The target is the YlxP-like protein from Marinococcus.

Target sequence: MIGVVHVECMLYEASHLKQKRAVLQSVKTKLKQRNLSVAETDYQELWQRAALSIVNVHNEKAGAEKELQRAIHMIESYTEWEITSVHYEWL

Starting binder sequence: SEEEELEEEFERRFREIVREFRRELRKKLRQFVQDLKRSGPSSAELQAILQKIQKAIDRLMERFGKRFAKLQEELEEEEEEEEEDEQ

The predicted pose of the binder on its target:
């Protein structure tokens, strides 16, 4: 099955897109190292917000859910932003 | 003001591209659901499917990234033209 989590974040200290881009690149790299797929899905024109969709594939829903929750915790660990929305989807 | 109206128009165009990107992403992921149901995959097959998903996402992001960059370039050009006309 395919699990997806959609995450929106607000960036407090970013003052232009370069600063936002650095945070996003770091997050994308770490997620890909954990065998997760990641897409930036919204707010490309703003520096104060970000939207990510993280994807995992697993035989069982519980396994995919566990990996997606780990991704959320990793995203939360960045002090540059605050998560403002989390939405799970199961395909 | 005209400046606010320009920014709102480009924001609407950014929103259109975002909606299209999200629709394409969902469509692509749904195509992979069929592969998962048909194959009853092993651990190696799951990893191969995940790699194909990563490539499809990277291709979508690259394609839509070019569209975002083009739109941002158009906005900058229109703002420069307005500044020149105000002299």
């Amino acid at each position: 099955m395919i699990g997806v989590v959609h995450v929106e974040c607000m960036l407090y200290e970013a003052s232009h897109l370069k600063q936002k881009r650095a945070v996003l690149q770091s997050v994308k790299t770490k997620l890909k190292q954990r065998n997760l797929s990641v897409a930036e899905t919204d707010y490309q024109e703003l520096w104060q917000r970000a939207a990510l969709s993280i994807v995992n594939v697993h035989n069982e829903k519980a396994g995919a859910e566990k990996e997606l929750q780990r991704a959320i915790h990793m995203i939360e660990s960045y002090t540059e932003w605050e998560i403002t929305s989390v939405h799970y989807e199961w395909l | 003001s005209e400046e606010e109206e320009l920014e709102e128009e480009f924001e609407r165009r950014f929103r259109e591209i975002v909606r299209e990107f999200r629709r394409e992403l969902r469509k692509k992921l749904r195509q992979f659901v069929q592969d998962l149901k048909r194959s009853g995959p092993s651990s190696a097959e799951l990893q191969a499917i995940l790699q194909k998903i990563q490539k499809a996402i990277d291709r979508l992001m690259e394609r839509f990234g070019k569209r975002f960059a083009k739109l941002q370039e158009e906005l900058e050009e229109e703002e420069e033209e307005e500044e020149e006309d105000e002299q």

Every structure and every effect on binding described here was computed from a model of the interface, and none was measured.

## Mutant 1

In Arg15→Trp/Leu50→Ile/Asp58→Ser, the original arginine and aspartate formed salt bridges with the target's Asp42 and Lys32, and the leucine lay against its Asn35 and Val57. The mutant was a far poorer predicted binder and could not be placed reliably. Removing both charge pairs may have contributed.

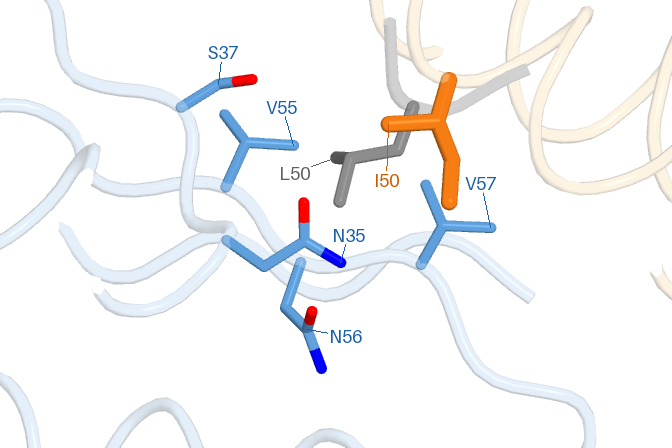
Leu50→Ile on the starting pose, with the old side chain gray, the new one orange and target residues, including Asn35 and Val57, blue. Throughout, dashed lines are the polar contacts of just the one model drawn; the discussion ignores those that don't recur across predictions.

## Mutant 2

Arg22→Ser/Leu50→Phe replaced an arginine resting on the target's Thr41 and the leucine beside its Asn35 and Val57. Predicted binding fell sharply, leaving no trustworthy pose. Serine may have been too short, or phenylalanine too bulky.

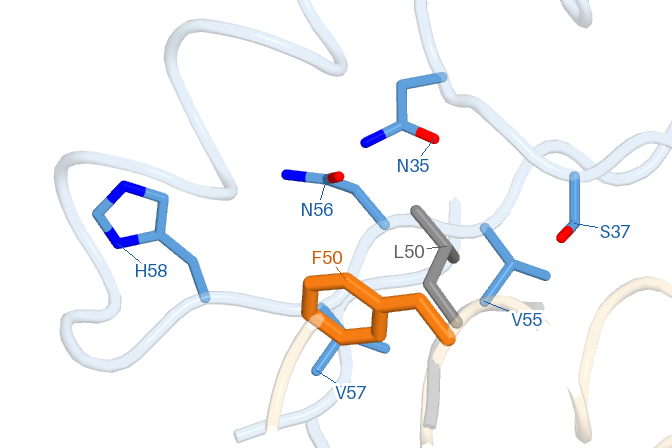
Leu50→Phe on the starting pose, near target Asn35 and Val57.

## Mutant 3

Leu25→Ile/Met61→Val altered two residues facing the target's Ala39, with the leucine only grazing it and Thr41. This was predicted to impair binding severely, and the pose was uncertain. Both replacements are beta-branched, which tends to suit helices less well.

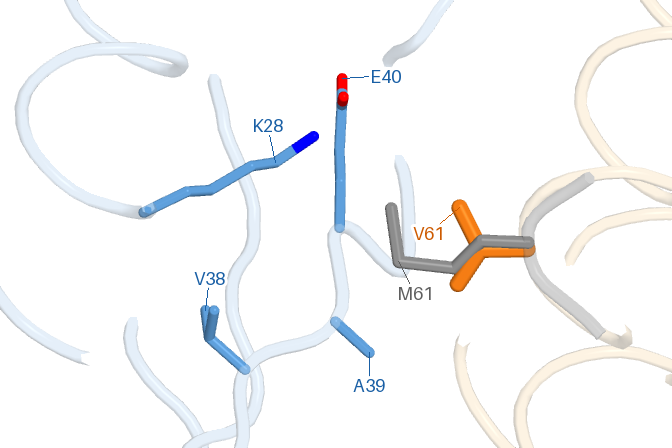
Met61→Val on the starting pose, near target Val38 and Ala39.

## Mutant 4

Leu29→Asp/Gln54→Ala removed a leucine touching the target's Val55 and Leu91 and a glutamine touching its Ser37. The mutant was predicted to bind much more weakly, with no dependable pose. Burying a carboxylate among nonpolar side chains would plausibly be costly.

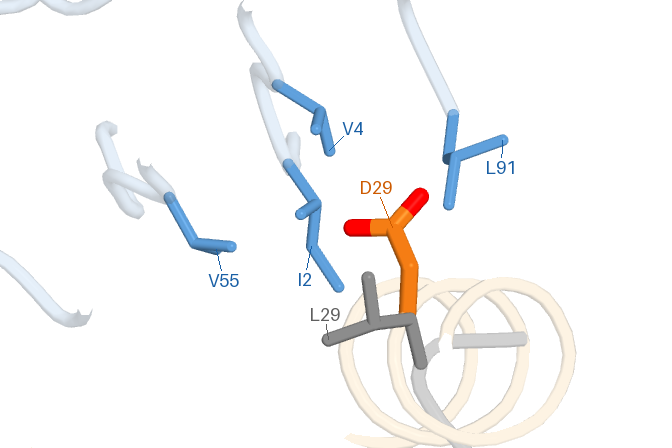
Leu29→Asp on the starting pose, near target Val55 and Leu91.

## Mutant 5

Before Arg26→Ser/Leu36→Asn, the arginine paired with the target's Glu89 and the leucine covered its Met1, Ile2 and Val57. The substitutions were predicted to diminish binding greatly. No clear pose emerged, perhaps because small polar residues could supply neither the charge nor the hydrophobic cover.

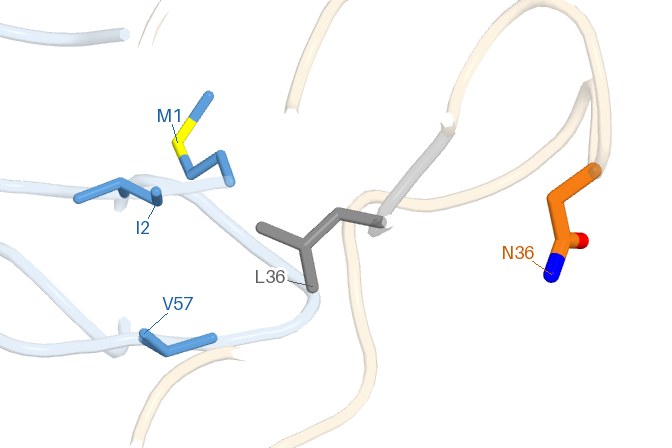
Leu36→Asn on the starting pose, near target Met1, Ile2 and Val57.

## Mutant 6

Phe21→Asp/Ile53→Leu changed a ring lying on the target's Glu40 and Thr41 and an isoleucine skimming its Ile2, Ser37, Val55 and Val57. Predicted binding was far weaker and the placement unresolved. Aspartate sacrificed the ring's surface and might also have repelled the target's Glu40.

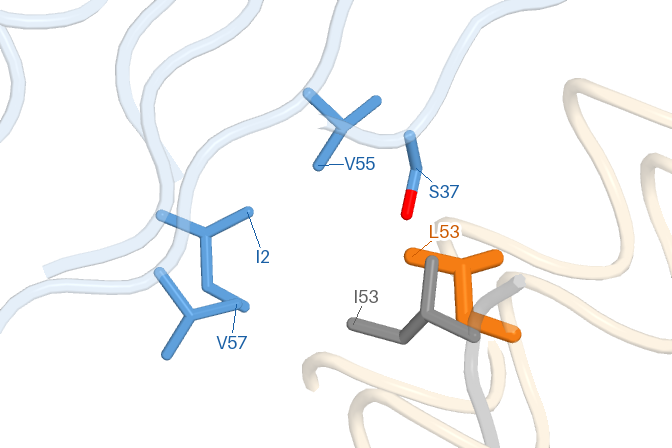
Ile53→Leu near target Ile2, Ser37, Val55 and Val57.

## Mutant 7

Arg15→His/Ile53→Gln replaced the partner of the target's Asp42 and the isoleucine near its Val55 and Val57. The result was a much poorer predicted binder without a credible pose. Histidine is shorter and mostly uncharged, and glutamine may have suited the nonpolar surroundings badly.

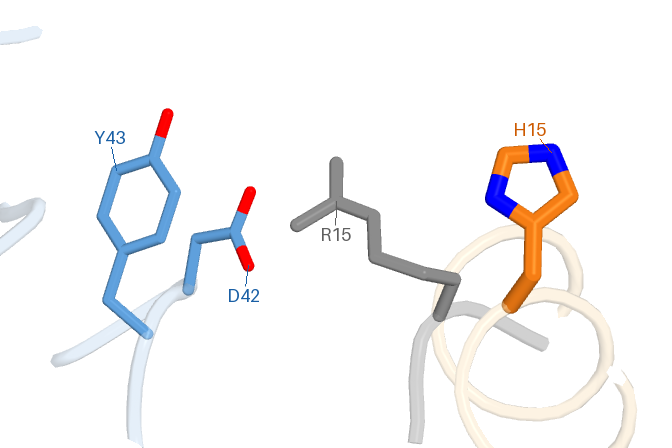
Arg15→His on the starting pose, near target Asp42 and Tyr43.

## Mutant 8

Phe14→Met/Phe21→Arg/Phe68→Val removed rings that met, respectively, the target's Glu45, its Glu40 and Thr41, and its Gln44. Binding was predicted to be heavily impaired, and the pose was unreliable. Losing so much aromatic surface could have disturbed both the interface and the binder's own packing.

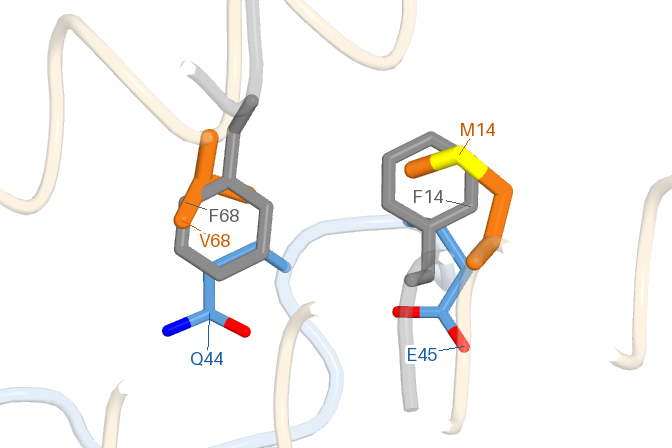
Phe14→Met/Phe68→Val on the starting pose, near target Gln44 and Glu45.

## Mutant 9

Leu29→Tyr/Phe68→Tyr changed the leucine against the target's Val55 and Leu91 and the ring against its Gln44. This mutant was predicted to bind far more weakly and had no convincing pose. Together with mutant 4, it hinted that position 29 favors a medium-sized nonpolar residue, although neither isolated that change.

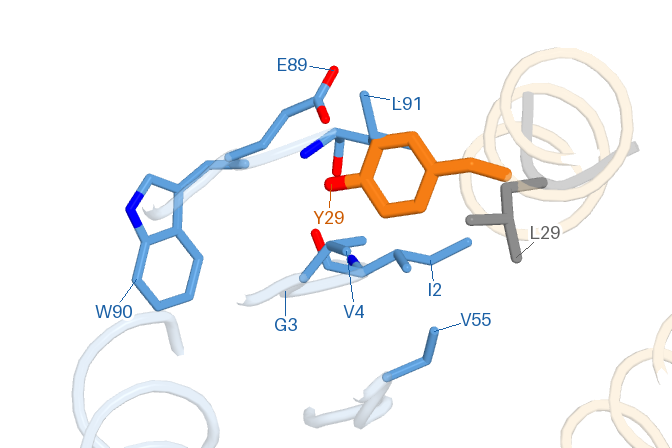
Leu29→Tyr on the starting pose, near target Val4, Val55 and Leu91.

## Mutant 10

In Val18→Ser/Gln54→Ala, the valine had rested against the target's Asp42 and the glutamine against its Ser37. The pair was predicted to improve binding, and this mutant replaced the starting design as the incumbent.

Ser18 hydrogen-bonded to the target's Asp42 and Gln44, while Ala54 only brushed its Ser37. The binder's Phe21 also reached target Ala39, and its Arg22 bonded to the backbone of target Thr41. A small hydroxyl plausibly suited this polar patch, though the substitutions' contributions were not separated. Alanine's acceptance here cast more suspicion on Leu29→Asp in mutant 4.

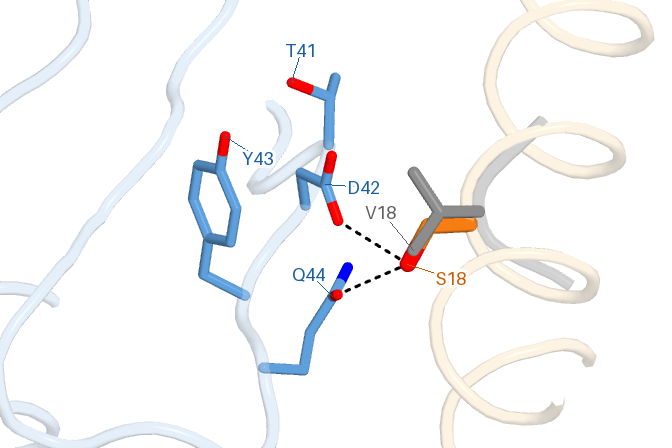
Val18→Ser near target Asp42 and Gln44.

## Mutant 11

Asp58→Val/Met61→Phe replaced the salt-bridge partner of the target's Lys32 and the methionine over its Ala39. Predicted binding dropped far below the incumbent's, with no reliable placement. As in mutant 1, position 58 lost its charge, a possible but unproven cause.

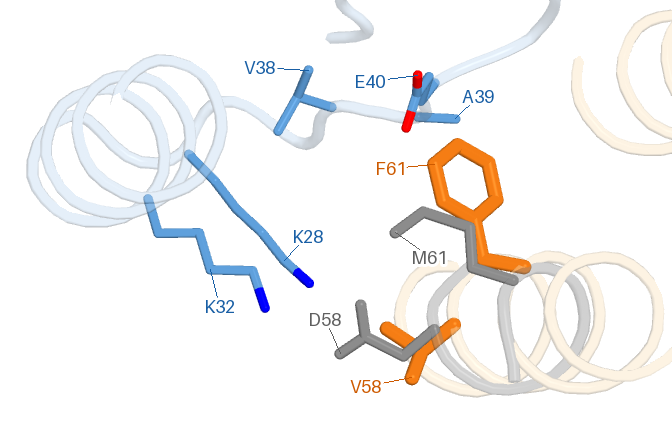
Asp58→Val/Met61→Phe on the incumbent's pose, near target Lys32 and Ala39.

## Mutant 12

Phe14→Ile/Val33→Ala/Gln72→Leu changed a ring against the target's Glu45, a valine against its Ile2 and Leu91, and a glutamine just reaching its Glu45. The mutant was a better predicted binder and became the incumbent.

The pose shifted. Ile14 met the target's Gln44 and Glu45, Leu72 its Gln44, and Ala33 only its Leu91. The binder's Glu11 settled against target Glu45 and its Leu50 gained target His58, while its Arg15 and Ser18 lost their bonds to target Asp42. The new seating may have outweighed those losses, but no single substitution could be credited.

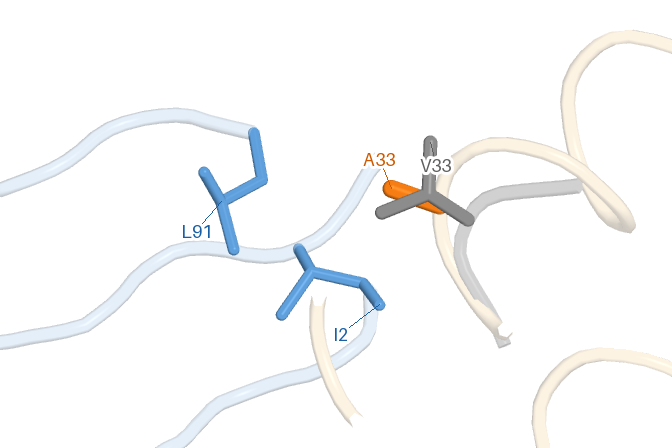
Val33→Ala near target Ile2 and Leu91.

## Mutant 13

Glu11→Lys/Phe32→Trp replaced a glutamate lying against the target's Glu45 and a ring at the fringe of its Ile2. These substitutions were predicted to boost binding and were carried forward in the new incumbent.

Lys11 stayed against the target's Glu45, and Trp32 still only grazed its Ile2. The binder's Ala33 regained target Ile2, and its Leu75 and Glu76 reached target Leu17. Relief of like-charge repulsion was a plausible reason, although the lysine showed no salt bridge and was never tested alone.

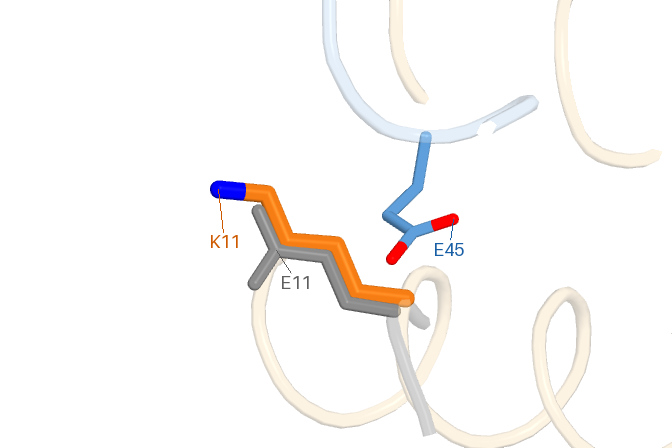
Glu11→Lys beside target Glu45.

## Mutant 14

Gln47→Tyr/Met61→Phe changed a glutamine brushing the target's Asn59 and the methionine, which now lay along its Ser37, Val38 and Ala39. Predicted binding was essentially unchanged, so the incumbent stayed.

Tyr47 found no lasting partner. Phe61 kept the methionine's contacts and added the target's Val55, but the binder's Leu29 traded that valine for target Leu91, and contacts with target Ile2 and His16 lapsed. The ring seemed to redistribute packing without a net gain.

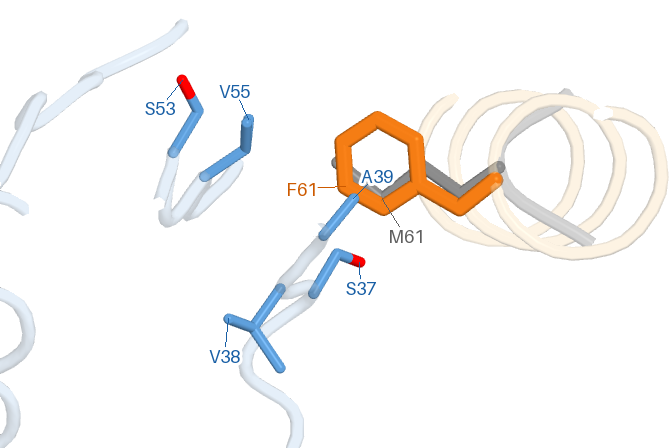
Met61→Phe near target Ser37, Ala39 and Val55.

## Mutant 15

Met61→Phe/Glu76→Leu replaced the same methionine and a glutamate resting on the target's Leu17 and Lys18. The mutant was predicted to bind about as tightly as the incumbent and was not kept.

Leu76 added the target's Arg21, and Phe61 again reached its Val55. The binder's Leu29 exchanged that valine for target Val4, and its Ala33 lost target Ile2, so gains and losses may have cancelled. Phenylalanine's repeated tolerance pointed toward Asp58→Val in mutant 11, though the background differed.

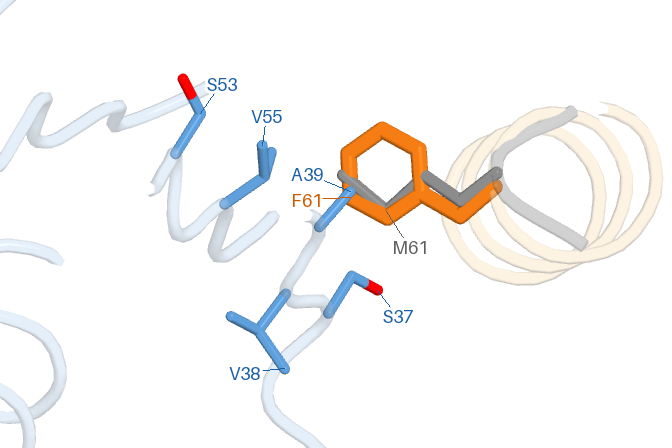
Met61→Phe beside target Val38, Ala39 and Val55.

## Mutant 16

In Leu50→Gln/Ile53→Leu/Glu80→His, the original leucine touched the target's Val57, His58 and Asn59, the isoleucine its Val57, and the glutamate formed a salt bridge with its Lys18. The combination was predicted to impair binding, and the incumbent stood.

Gln50 hydrogen-bonded to the target's Ser37 and the backbone of its Asn35, Val55 and Val57. However, Leu53 made only glancing contact, His80 disengaged, and the binder's Asp58 lost a hydrogen bond to target Ser37. The new bonds, which must displace water, apparently did not repay the lost packing and charge pairing.

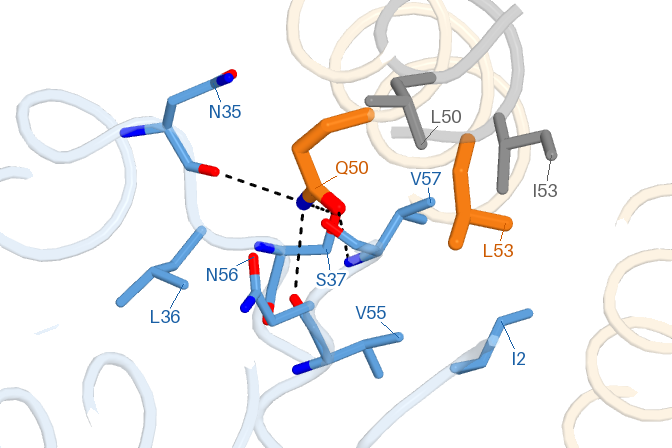
Leu50→Gln/Ile53→Leu near target Asn35, Ser37, Val55 and Val57, with the old binder laid onto the new pose.

## Mutant 17

Phe21→Ala/Glu83→Leu removed the ring covering the target's Ala39 and Thr41 and a glutamate against its His16. This was a poorer predicted binder than the incumbent.

Ala21 had no stable target contact, and Leu83 scarcely reached the target's His16. The binder's Ile57 and Met61 gained contacts, while its Ala33, Ile53 and Glu79 lost some. Every mutant lacking Phe21 fared worse, suggesting that the ring mattered, though each carried other substitutions.

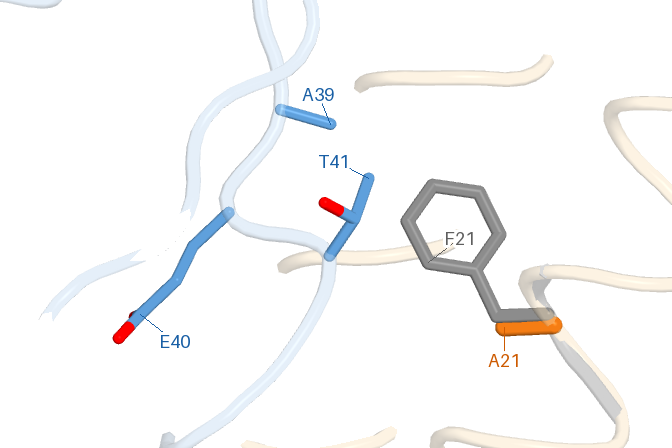
Phe21→Ala near target Ala39, Glu40 and Thr41.

## Mutant 18

Leu25→Val/Gln47→Lys changed residues in only light contact, the leucine with the target's Thr41 and Ser53 and the glutamine with its Asn59. The mutant was predicted to bind much more weakly and was discarded.

Neither new residue held a contact, and the binder's Ala33 and Glu79 lost target Ile2 and His16, respectively. These small changes did not explain so large a drop. As in mutant 3, beta-branching at position 25 may have disturbed the helix.

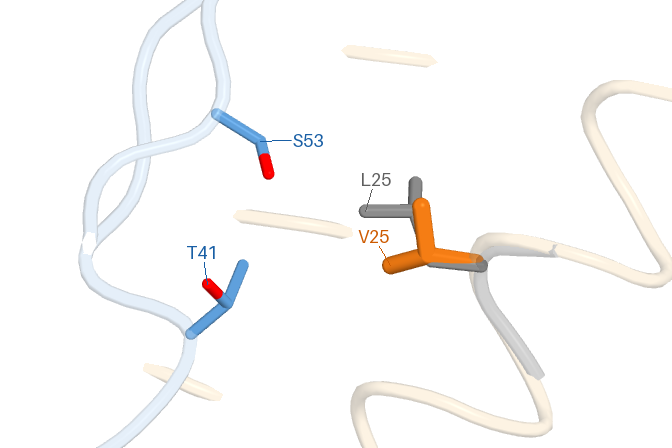
Leu25→Val near target Thr41 and Ser53.

## What the target asks of a binder

The best design was mutant 13, carrying Glu11→Lys/Phe14→Ile/Val18→Ser/Phe32→Trp/Val33→Ala/Gln54→Ala/Gln72→Leu. It was a far better predicted binder than the starting design, with a confidently modelled interface.

Final binder sequence: SEEEELEEEFKRRIREISREFRRELRKKLRQWAQDLKRSGPSSAELQAILQKIAKAIDRLMERFGKRFAKLLEELEEEEEEEEEDEQ

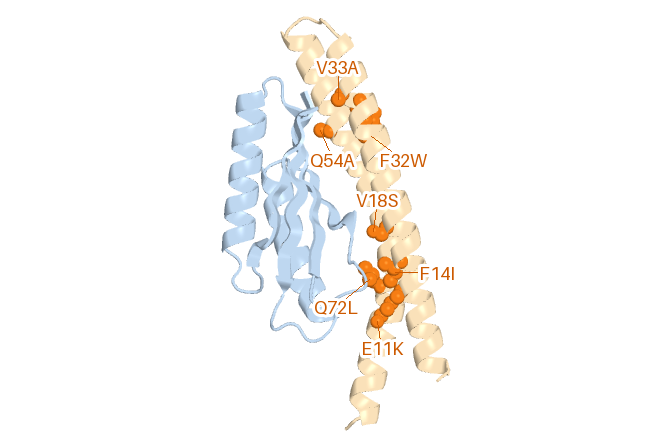
The final complex, with the target pale blue, the binder pale orange and side chains that differ from the start as orange spheres.

The predictions favored nonpolar cover over the target's strands. The binder's Leu29, Ala33, Leu36, Leu50, Ile53 and Ile57 together covered target Met1, Ile2, Val55, Val57 and Leu91. Binder Phe21 and either methionine or phenylalanine at position 61 covered target Ala39.

Around the target's Thr41 to Glu45, the favored design combined a small hydrogen-bonding Ser18, nonpolar Ile14, Phe68 and Leu72, and positive Lys11, Arg15 and Arg22, with the arginines pairing with target Glu45 and Asp42, respectively. Elsewhere, binder Arg30 paired with target Glu89, Asp58 bonded to target Ser37, and binder residues 75 to 83 met target His16 to Lys18, including a salt bridge from Glu80.

The predictions argued against an acid facing the target's Glu45, removing the binder's Phe21 or Asp58, beta-branching at position 25, and polar replacements for the leucines at 29, 36 and 50. Because substitutions always came in groups, each of these preferences remained an inference.